Interviewer: The target is a DUF2325 domain-containing protein, with this sequence: MSIVIYGGHDRMERIYIDEAKKIGLKAKVYTYGRNDMTKSIGKSDMVLIFTDTISHKIASTISKEAKKKNIPVIVCHNSSKTSFKNTIKEFVS

The starting design is an 86-residue minibinder: MSKKAKKAVKAAKKLIEEGKKDPKYRKSFEKILEALNKALKSDDPAQAFAKAILRAKVAEKKASKKMKKIYKKIIPNLMILMNLAS

Predicted starting complex, target first:
């Protein structure tokens, strides 16, 4: 299963990937906006947006593309390790 | 709640009860039901339905071929609810 993560901090990318892997999720992380950032959405199982670290304009673009492709979007207001862990653990046992 | 939303809830709950008949999967389906009921009462129901969908997808990936079919039927009903709530 795959997750595409938008936002967070560059130094946290490995932490997001490792925490997602613990619950069987392959993570791809975009810590900033890029022209090709939405190409991975349609092949993913979910999208997570850290709204504390990514602009409203970029978050809106991602959300619209995910809705078009019927990909569920999780919004996380805090990009800390603890906040990320708590958010994703709601998906498992 | 709209007529379409009521139908999706009823369909999802019926499928959950079908899945609970297998003791190996009963707890998995109970967790999905809990997530669905929480989403129906949530202040942010679109996000809560998204979380329920992902729980069902994770469970479906681990499931036997027979039980995968039940999870796969639940997921579209939860998607309808998420889309109506957004």
């Amino acid at each position: 299963m795959s997750i595409v993560i938008y936002g967070g901090h560059d130094r946290m990318e490995r932490i997001y990937i490792d925490e997602a892997k613990k619950i069987g999720l392959k993570a791809k992380v975009y810590t900033y906006g890029r022209n090709d950032m939405t190409k991975s959405i349609g092949k993913s199982d979910m999208v997570l947006i850290f709204t504390d670290t990514i602009s409203h304009k970029i978050a809106s673009t991602i959300s619209k593309e995910a809705k078009k492709k019927n990909i569920p979007v999780i919004v996380c207001h805090n990009s800390s390790k603890t906040s990320f862990k708590n958010t994703i653990k709601e998906f498992v046992s | 709640m709209s007529k379409k939303a009521k139908k999706a809830v009823k369909a999802a709950k019926k499928l959950i009860e079908e899945g609970k008949k297998d003791p190996k999967y009963r707890k998995s389906f109970e967790k999905i039901l809990e997530a669905l009921n929480k989403a129906l009462k949530s202040d942010d129901p679109a996000q809560a339905f998204a979380k329920a969908i992902l729980r069902a997808k994770v469970a479906e990936k681990k499931a036997s071929k027979k039980m995968k079919k039940i999870y796969k039927k639940i997921i579209p009903n939860l998607m309808i609810l998420m889309n109506l709530a957004s």

Where do they meet?

Designer: Every structure and binding outcome here is computed rather than measured. Binder helices 3 and 4 cover the target's Asn70 to Val75, its Met1, Asp45 and Met46, and the helix bearing Glu90 and Phe91. Each round makes one substitution in the parent sequence, the best design so far.

Interviewer: Does arginine 55 to proline leave the target bound more firmly?

Designer: No, less firmly, by prediction. In helix 3, Arg55 hydrogen-bonds to the backbone of target Glu90. Proline rests against target Phe91 instead, losing that bond and probably straining the helix.

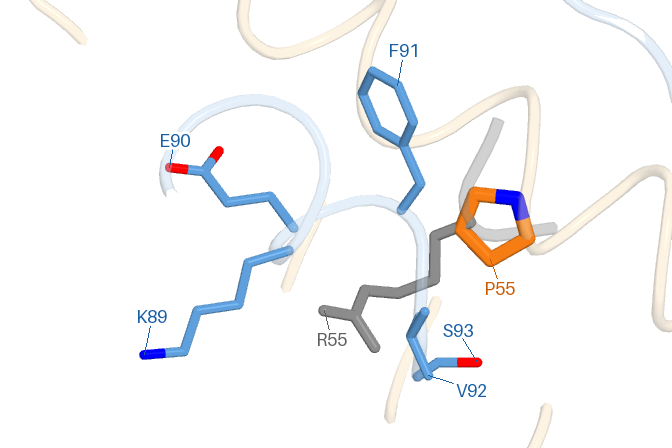
Arginine 55 to proline, with the old side chain gray, the new one orange and target Lys89 to Ser93 blue. Dashes in these pictures mark polar contacts in a single prediction; the text follows the consensus of the predictions, so the two can differ.

Interviewer: What does lysine 57 to isoleucine do to target engagement?

Designer: Weaker engagement is predicted. Lys57, in helix 3, lies against target Met1 and gives target Asp45 a salt bridge and a backbone hydrogen bond. Isoleucine keeps only the Met1 contact, suggesting the polar links matter.

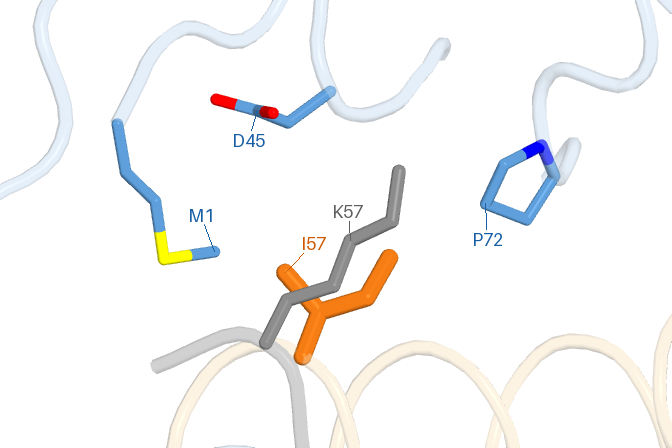
Lysine 57 to isoleucine, beside target Met1, Asp45 and Pro72.

Interviewer: How does lysine 57 to glutamine change binding?

Designer: It erodes predicted binding. Glutamine is polar but uncharged, and only grazes target Met1, Asp45 and Pro72. Polarity alone apparently cannot replace lysine.

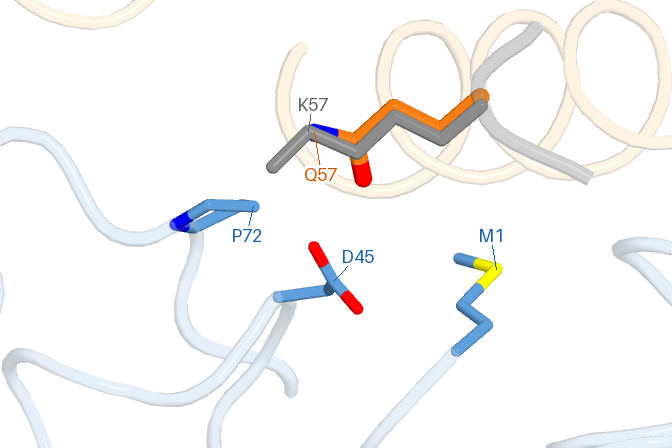
Lysine 57 to glutamine, beside target Met1, Asp45 and Pro72.

Interviewer: Does lysine 57 to asparagine give better affinity?

Designer: No, far poorer predicted affinity. Asparagine loses both links to target Asp45 and hardly reaches target Met1. This position seems to need length as well as charge.

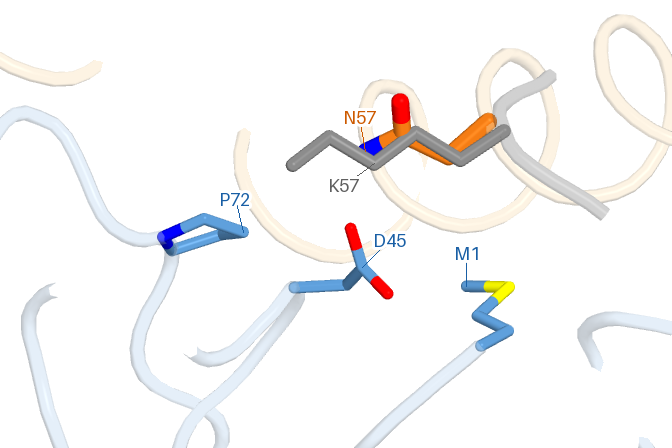
Lysine 57 to asparagine, beside target Met1, Asp45 and Pro72.

Interviewer: Is the binder worse after glutamine 47 to leucine?

Designer: Yes, it is predicted to bind far worse. Gln47, in helix 3, contacts target Ile74 and Val75 and hydrogen-bonds to the Val75 backbone. Leucine cannot make that bond and settles against target Ile74, Glu90 and Phe91. The binder shifts, and its Arg55 and Lys57 lose their hydrogen bonds to the target backbone too.

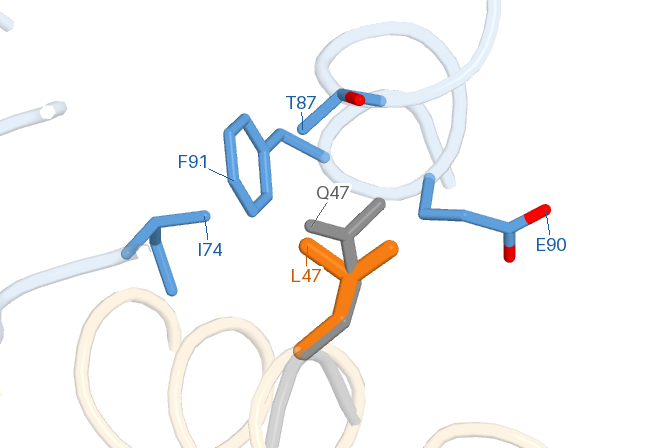
Glutamine 47 to leucine, with the old binder laid onto the new pose, near target Ile74, Thr87, Glu90 and Phe91.

Interviewer: Is alanine 50 to asparagine bad news for binding?

Designer: Yes, very bad news in the model. Ala50, in helix 3, only brushes target Pro72, Val73 and Ile74. Asparagine presses on the first two and hydrogen-bonds to the Val73 backbone, but binder Met82 loses contact with Pro72. Crowding may outweigh the new bond.

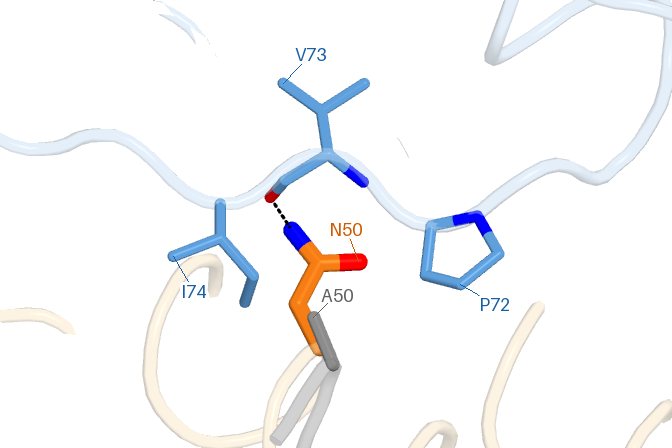
Alanine 50 to asparagine, beside target Pro72, Val73 and Ile74.

Interviewer: Does lysine 31 to arginine hold the target more firmly?

Designer: No, about as firmly, by prediction. From helix 2, arginine makes fuller contact with target Ser93, while binder Gln47 loses contact with target Ile74. The starting design remains the parent sequence.

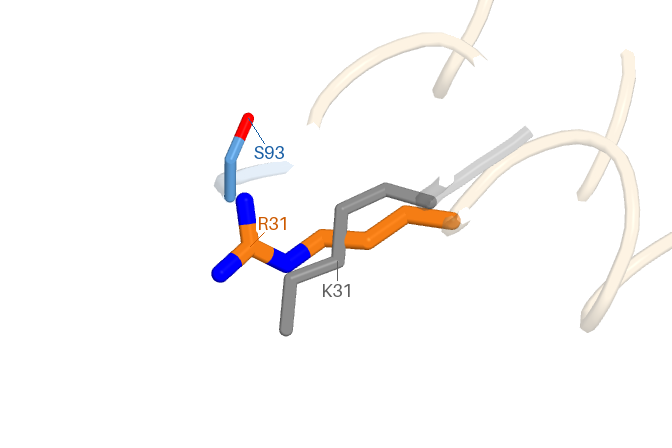
Lysine 31 to arginine, beside target Ser93.

Interviewer: What follows for engagement from alanine 50 to phenylalanine?

Designer: Much weaker engagement is expected. The ring reaches target Met46, Pro72 to Ile74, and Phe91, but the binder moves, losing its hydrogen bonds to the backbones of target Val75 and Glu90. The extra bulk seems to wedge it out of place.

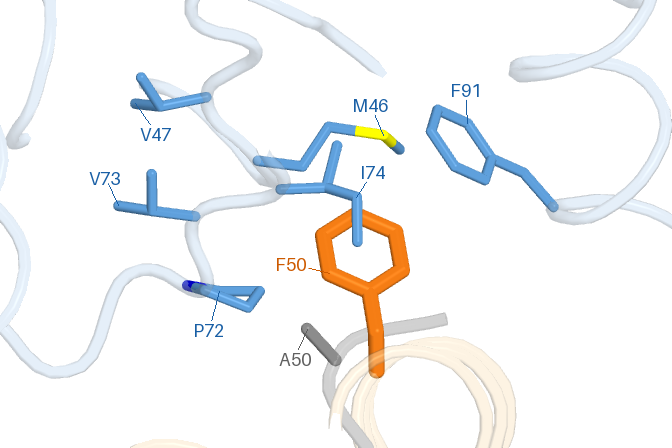
Alanine 50 to phenylalanine, among target Met46, Val47, Pro72 to Ile74, and Phe91.

Interviewer: How does arginine 55 to glutamate affect binding?

Designer: It sharply erodes computed binding. Glutamate makes no lasting contact, so the bond to target Glu90 goes, and binder Lys51 loses its salt bridge to that residue too. Repulsion between the two glutamates is a plausible cause.

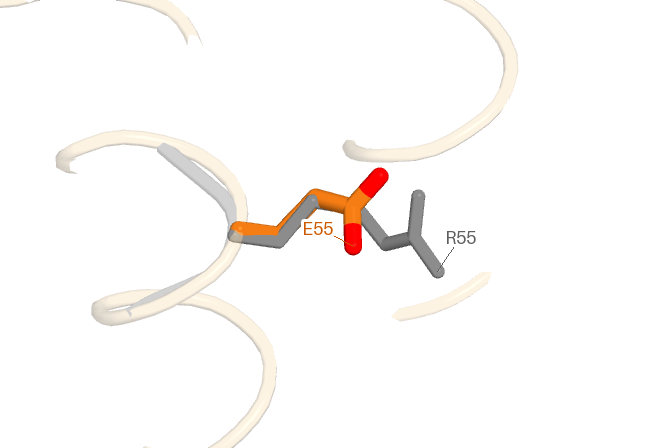
Arginine 55 to glutamate, with the old binder laid onto the new pose and no target residue close enough to draw.

Interviewer: Does lysine 51 to aspartate improve affinity?

Designer: No, modelled affinity is far poorer. Lys51, in helix 3, lies along target Ile74, Glu90 and Phe91, forming a salt bridge with Glu90. The short aspartate keeps only Phe91, and its negative charge probably suits Glu90 badly.

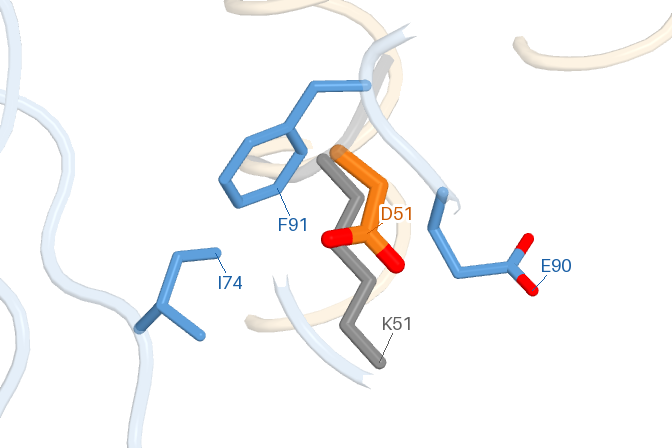
Lysine 51 to aspartate, beside target Ile74, Glu90 and Phe91.

Interviewer: Is the binder worse after methionine 82 to tyrosine?

Designer: No, it is predicted to bind better. In helix 4, tyrosine keeps methionine's contact with target Pro72 and adds a hydrogen bond to the target's Val73 backbone, presumably through its hydroxyl. Binder Ala50 also settles against target Ile74. Tyr82 joins the parent sequence.

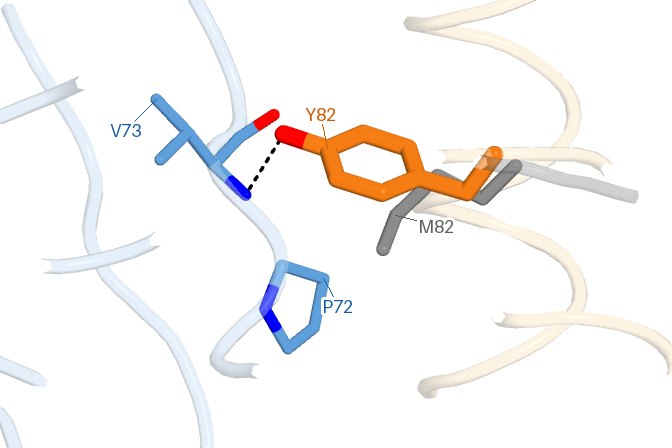
Methionine 82 to tyrosine, beside target Pro72 and Val73.

Interviewer: Is glutamine 47 to asparagine bad news?

Designer: No, it's good news for predicted binding. The shorter amide keeps the backbone bond and contact with target Val75, though not the Ile74 contact in this round. Binder Arg55 and Lys57 gain packing against target Phe91 and Met1 respectively, while binder Leu54 loses target Pro72. The helix may seat better. Asn47 is carried forward.

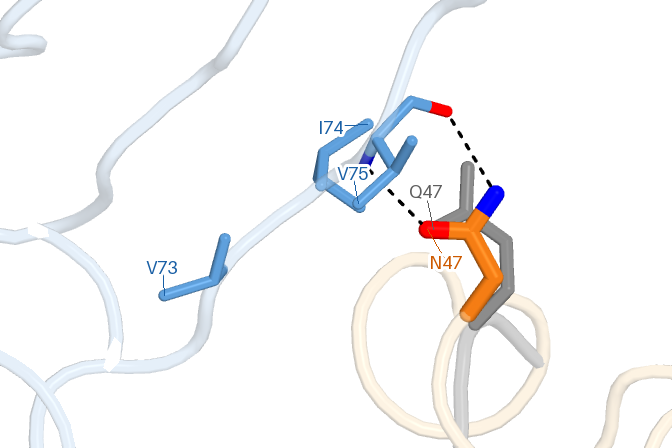
Glutamine 47 to asparagine, beside target Val73, Ile74 and Val75.

Interviewer: Does methionine 79 to phenylalanine leave the target bound more firmly?

Designer: No, less firmly in the model, so Met79 stays. From helix 4, both side chains lie against target Asn70 and Pro72, and the contacts don't explain the difference.

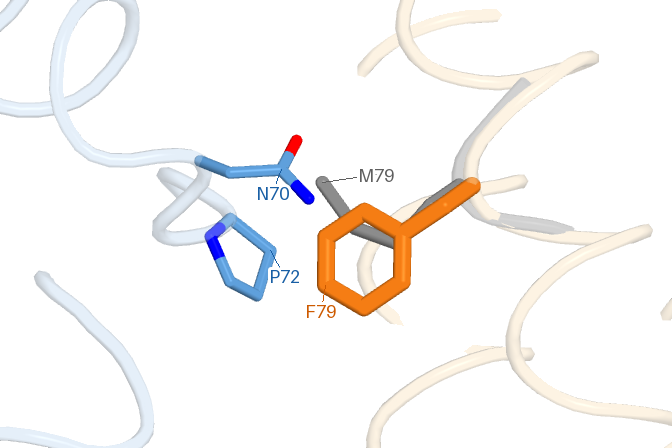
Methionine 79 to phenylalanine, beside target Asn70 and Pro72.

Interviewer: What does tyrosine 82 to isoleucine mean for engagement?

Designer: Much weaker predicted engagement. Isoleucine still meets target Pro72 but, like methionine, makes no hydrogen bond to target Val73. That supports the bond as a source of tyrosine's advantage.

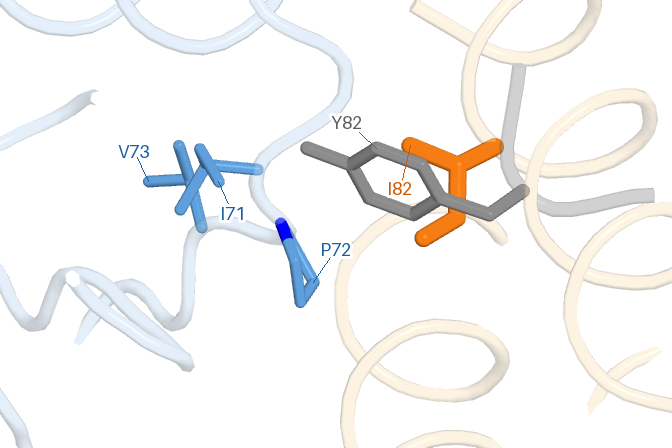
Tyrosine 82 to isoleucine, beside target Ile71, Pro72 and Val73.

Interviewer: How does lysine 62 to leucine change binding?

Designer: It leaves computed binding about as is. Neither side chain holds a target contact from this helix 3 position, although binder Arg55 loses a hydrogen bond to the target's Ser93 backbone. Lys62 stays.

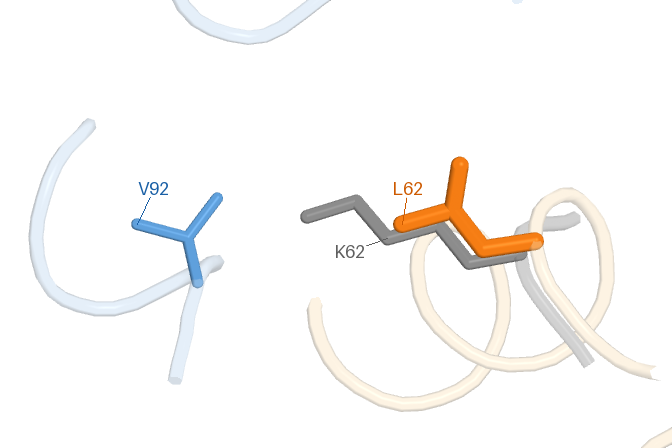
Lysine 62 to leucine, near target Val92.

Interviewer: Does alanine 50 to tyrosine give better affinity than the parent sequence has?

Designer: No, far poorer predicted affinity. Alanine fits against target Ile74, whereas the tyrosine variant cannot be placed reliably on the target. With asparagine and phenylalanine also faring badly, lack of room is the likely reason.

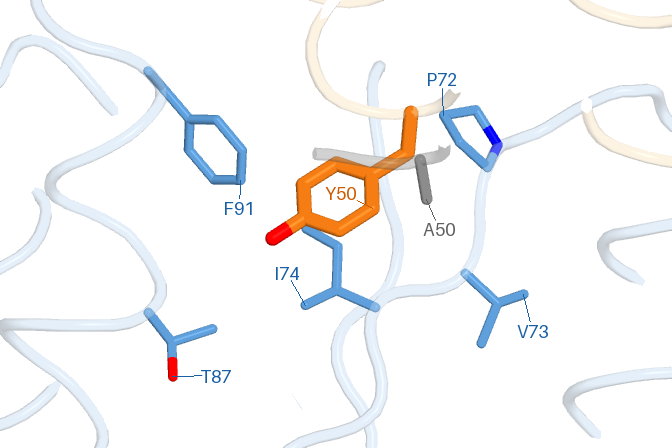
Alanine 50 to tyrosine, near target Pro72 to Ile74, Thr87 and Phe91.

Interviewer: Is the binder worse after leucine 54 to arginine?

Designer: Yes, it is expected to bind far worse. Leu54, in helix 3, nestles against target Met46 and Phe91. Arginine leaves the binder's placement uncertain, probably because this hydrophobic patch cannot accommodate a long, charged side chain.

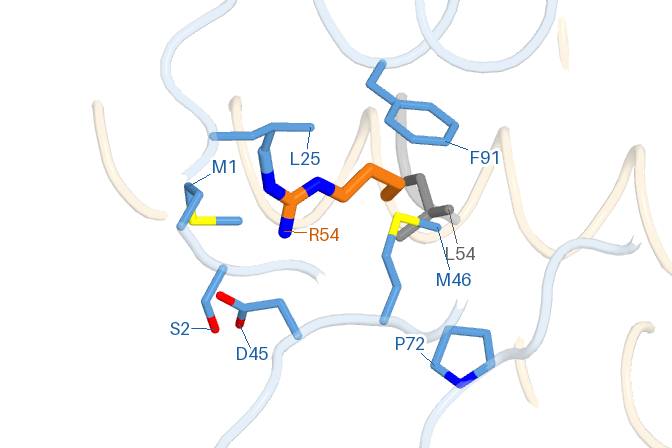
Leucine 54 to arginine, near target residues including Met1, Asp45, Met46 and Phe91.

Interviewer: Is valine 58 to phenylalanine bad news?

Designer: No, it's good news for modelled binding. Val58, in helix 3, reaches only target Met1. The ring keeps that contact and adds target Ile23, Leu25, Phe91 and Val92, apparently filling a hydrophobic hollow. Phe58 is kept.

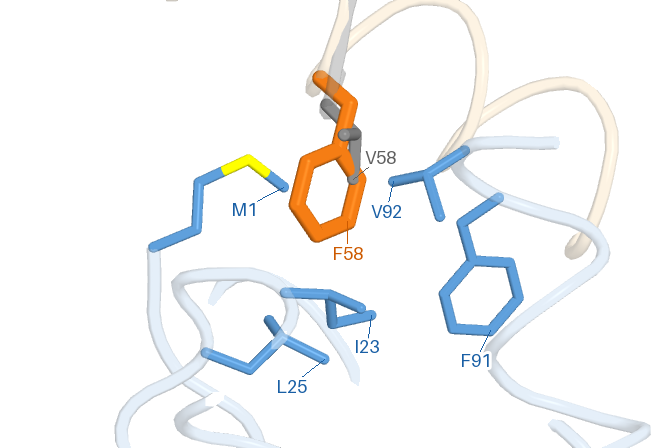
Valine 58 to phenylalanine, among target Met1, Ile23, Leu25, Phe91 and Val92.

Interviewer: Which design comes out best overall?

Designer: The one combining Asn47, Phe58 and Tyr82, predicted to bind far better than the start, with a confidently modelled interface: MSKKAKKAVKAAKKLIEEGKKDPKYRKSFEKILEALNKALKSDDPANAFAKAILRAKFAEKKASKKMKKIYKKIIPNLMILYNLAS

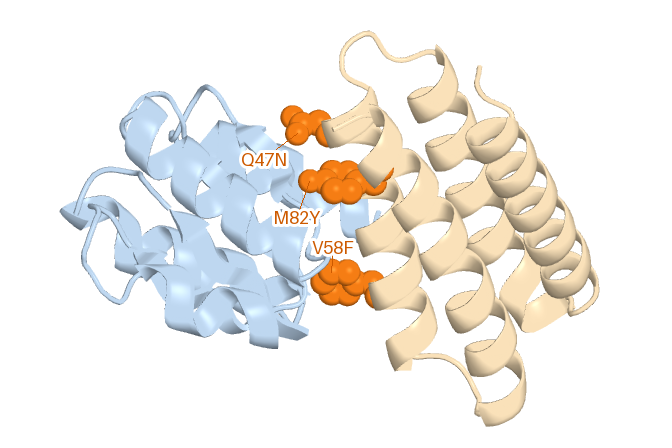
The final complex, with the target pale blue, the binder pale orange and side chains that differ from the start as orange spheres.

Interviewer: What does this target want from a binder?

Designer: The predictions favor a hydrophobic centre, with binder Leu54 on target Met46 and Phe91 and an aromatic ring at 58 beside it. They favor hydrogen bonds to the target's strand backbone, from an amide at binder position 47, preferably asparagine, to Val75, and from tyrosine at 82 to Val73. Long, positive side chains suit the flanks: binder Lys51 and Arg55 at target Glu90, and binder Lys57 at target Asp45.

On the binder, they also favor keeping alanine at 50 and methionine at 79, while 31 and 62 tolerate the substitutions tried. They disfavor bulk at 50, leucine at 47, arginine at 54, acids at 51 or 55, proline at 55, uncharged residues at 57 and isoleucine at 82.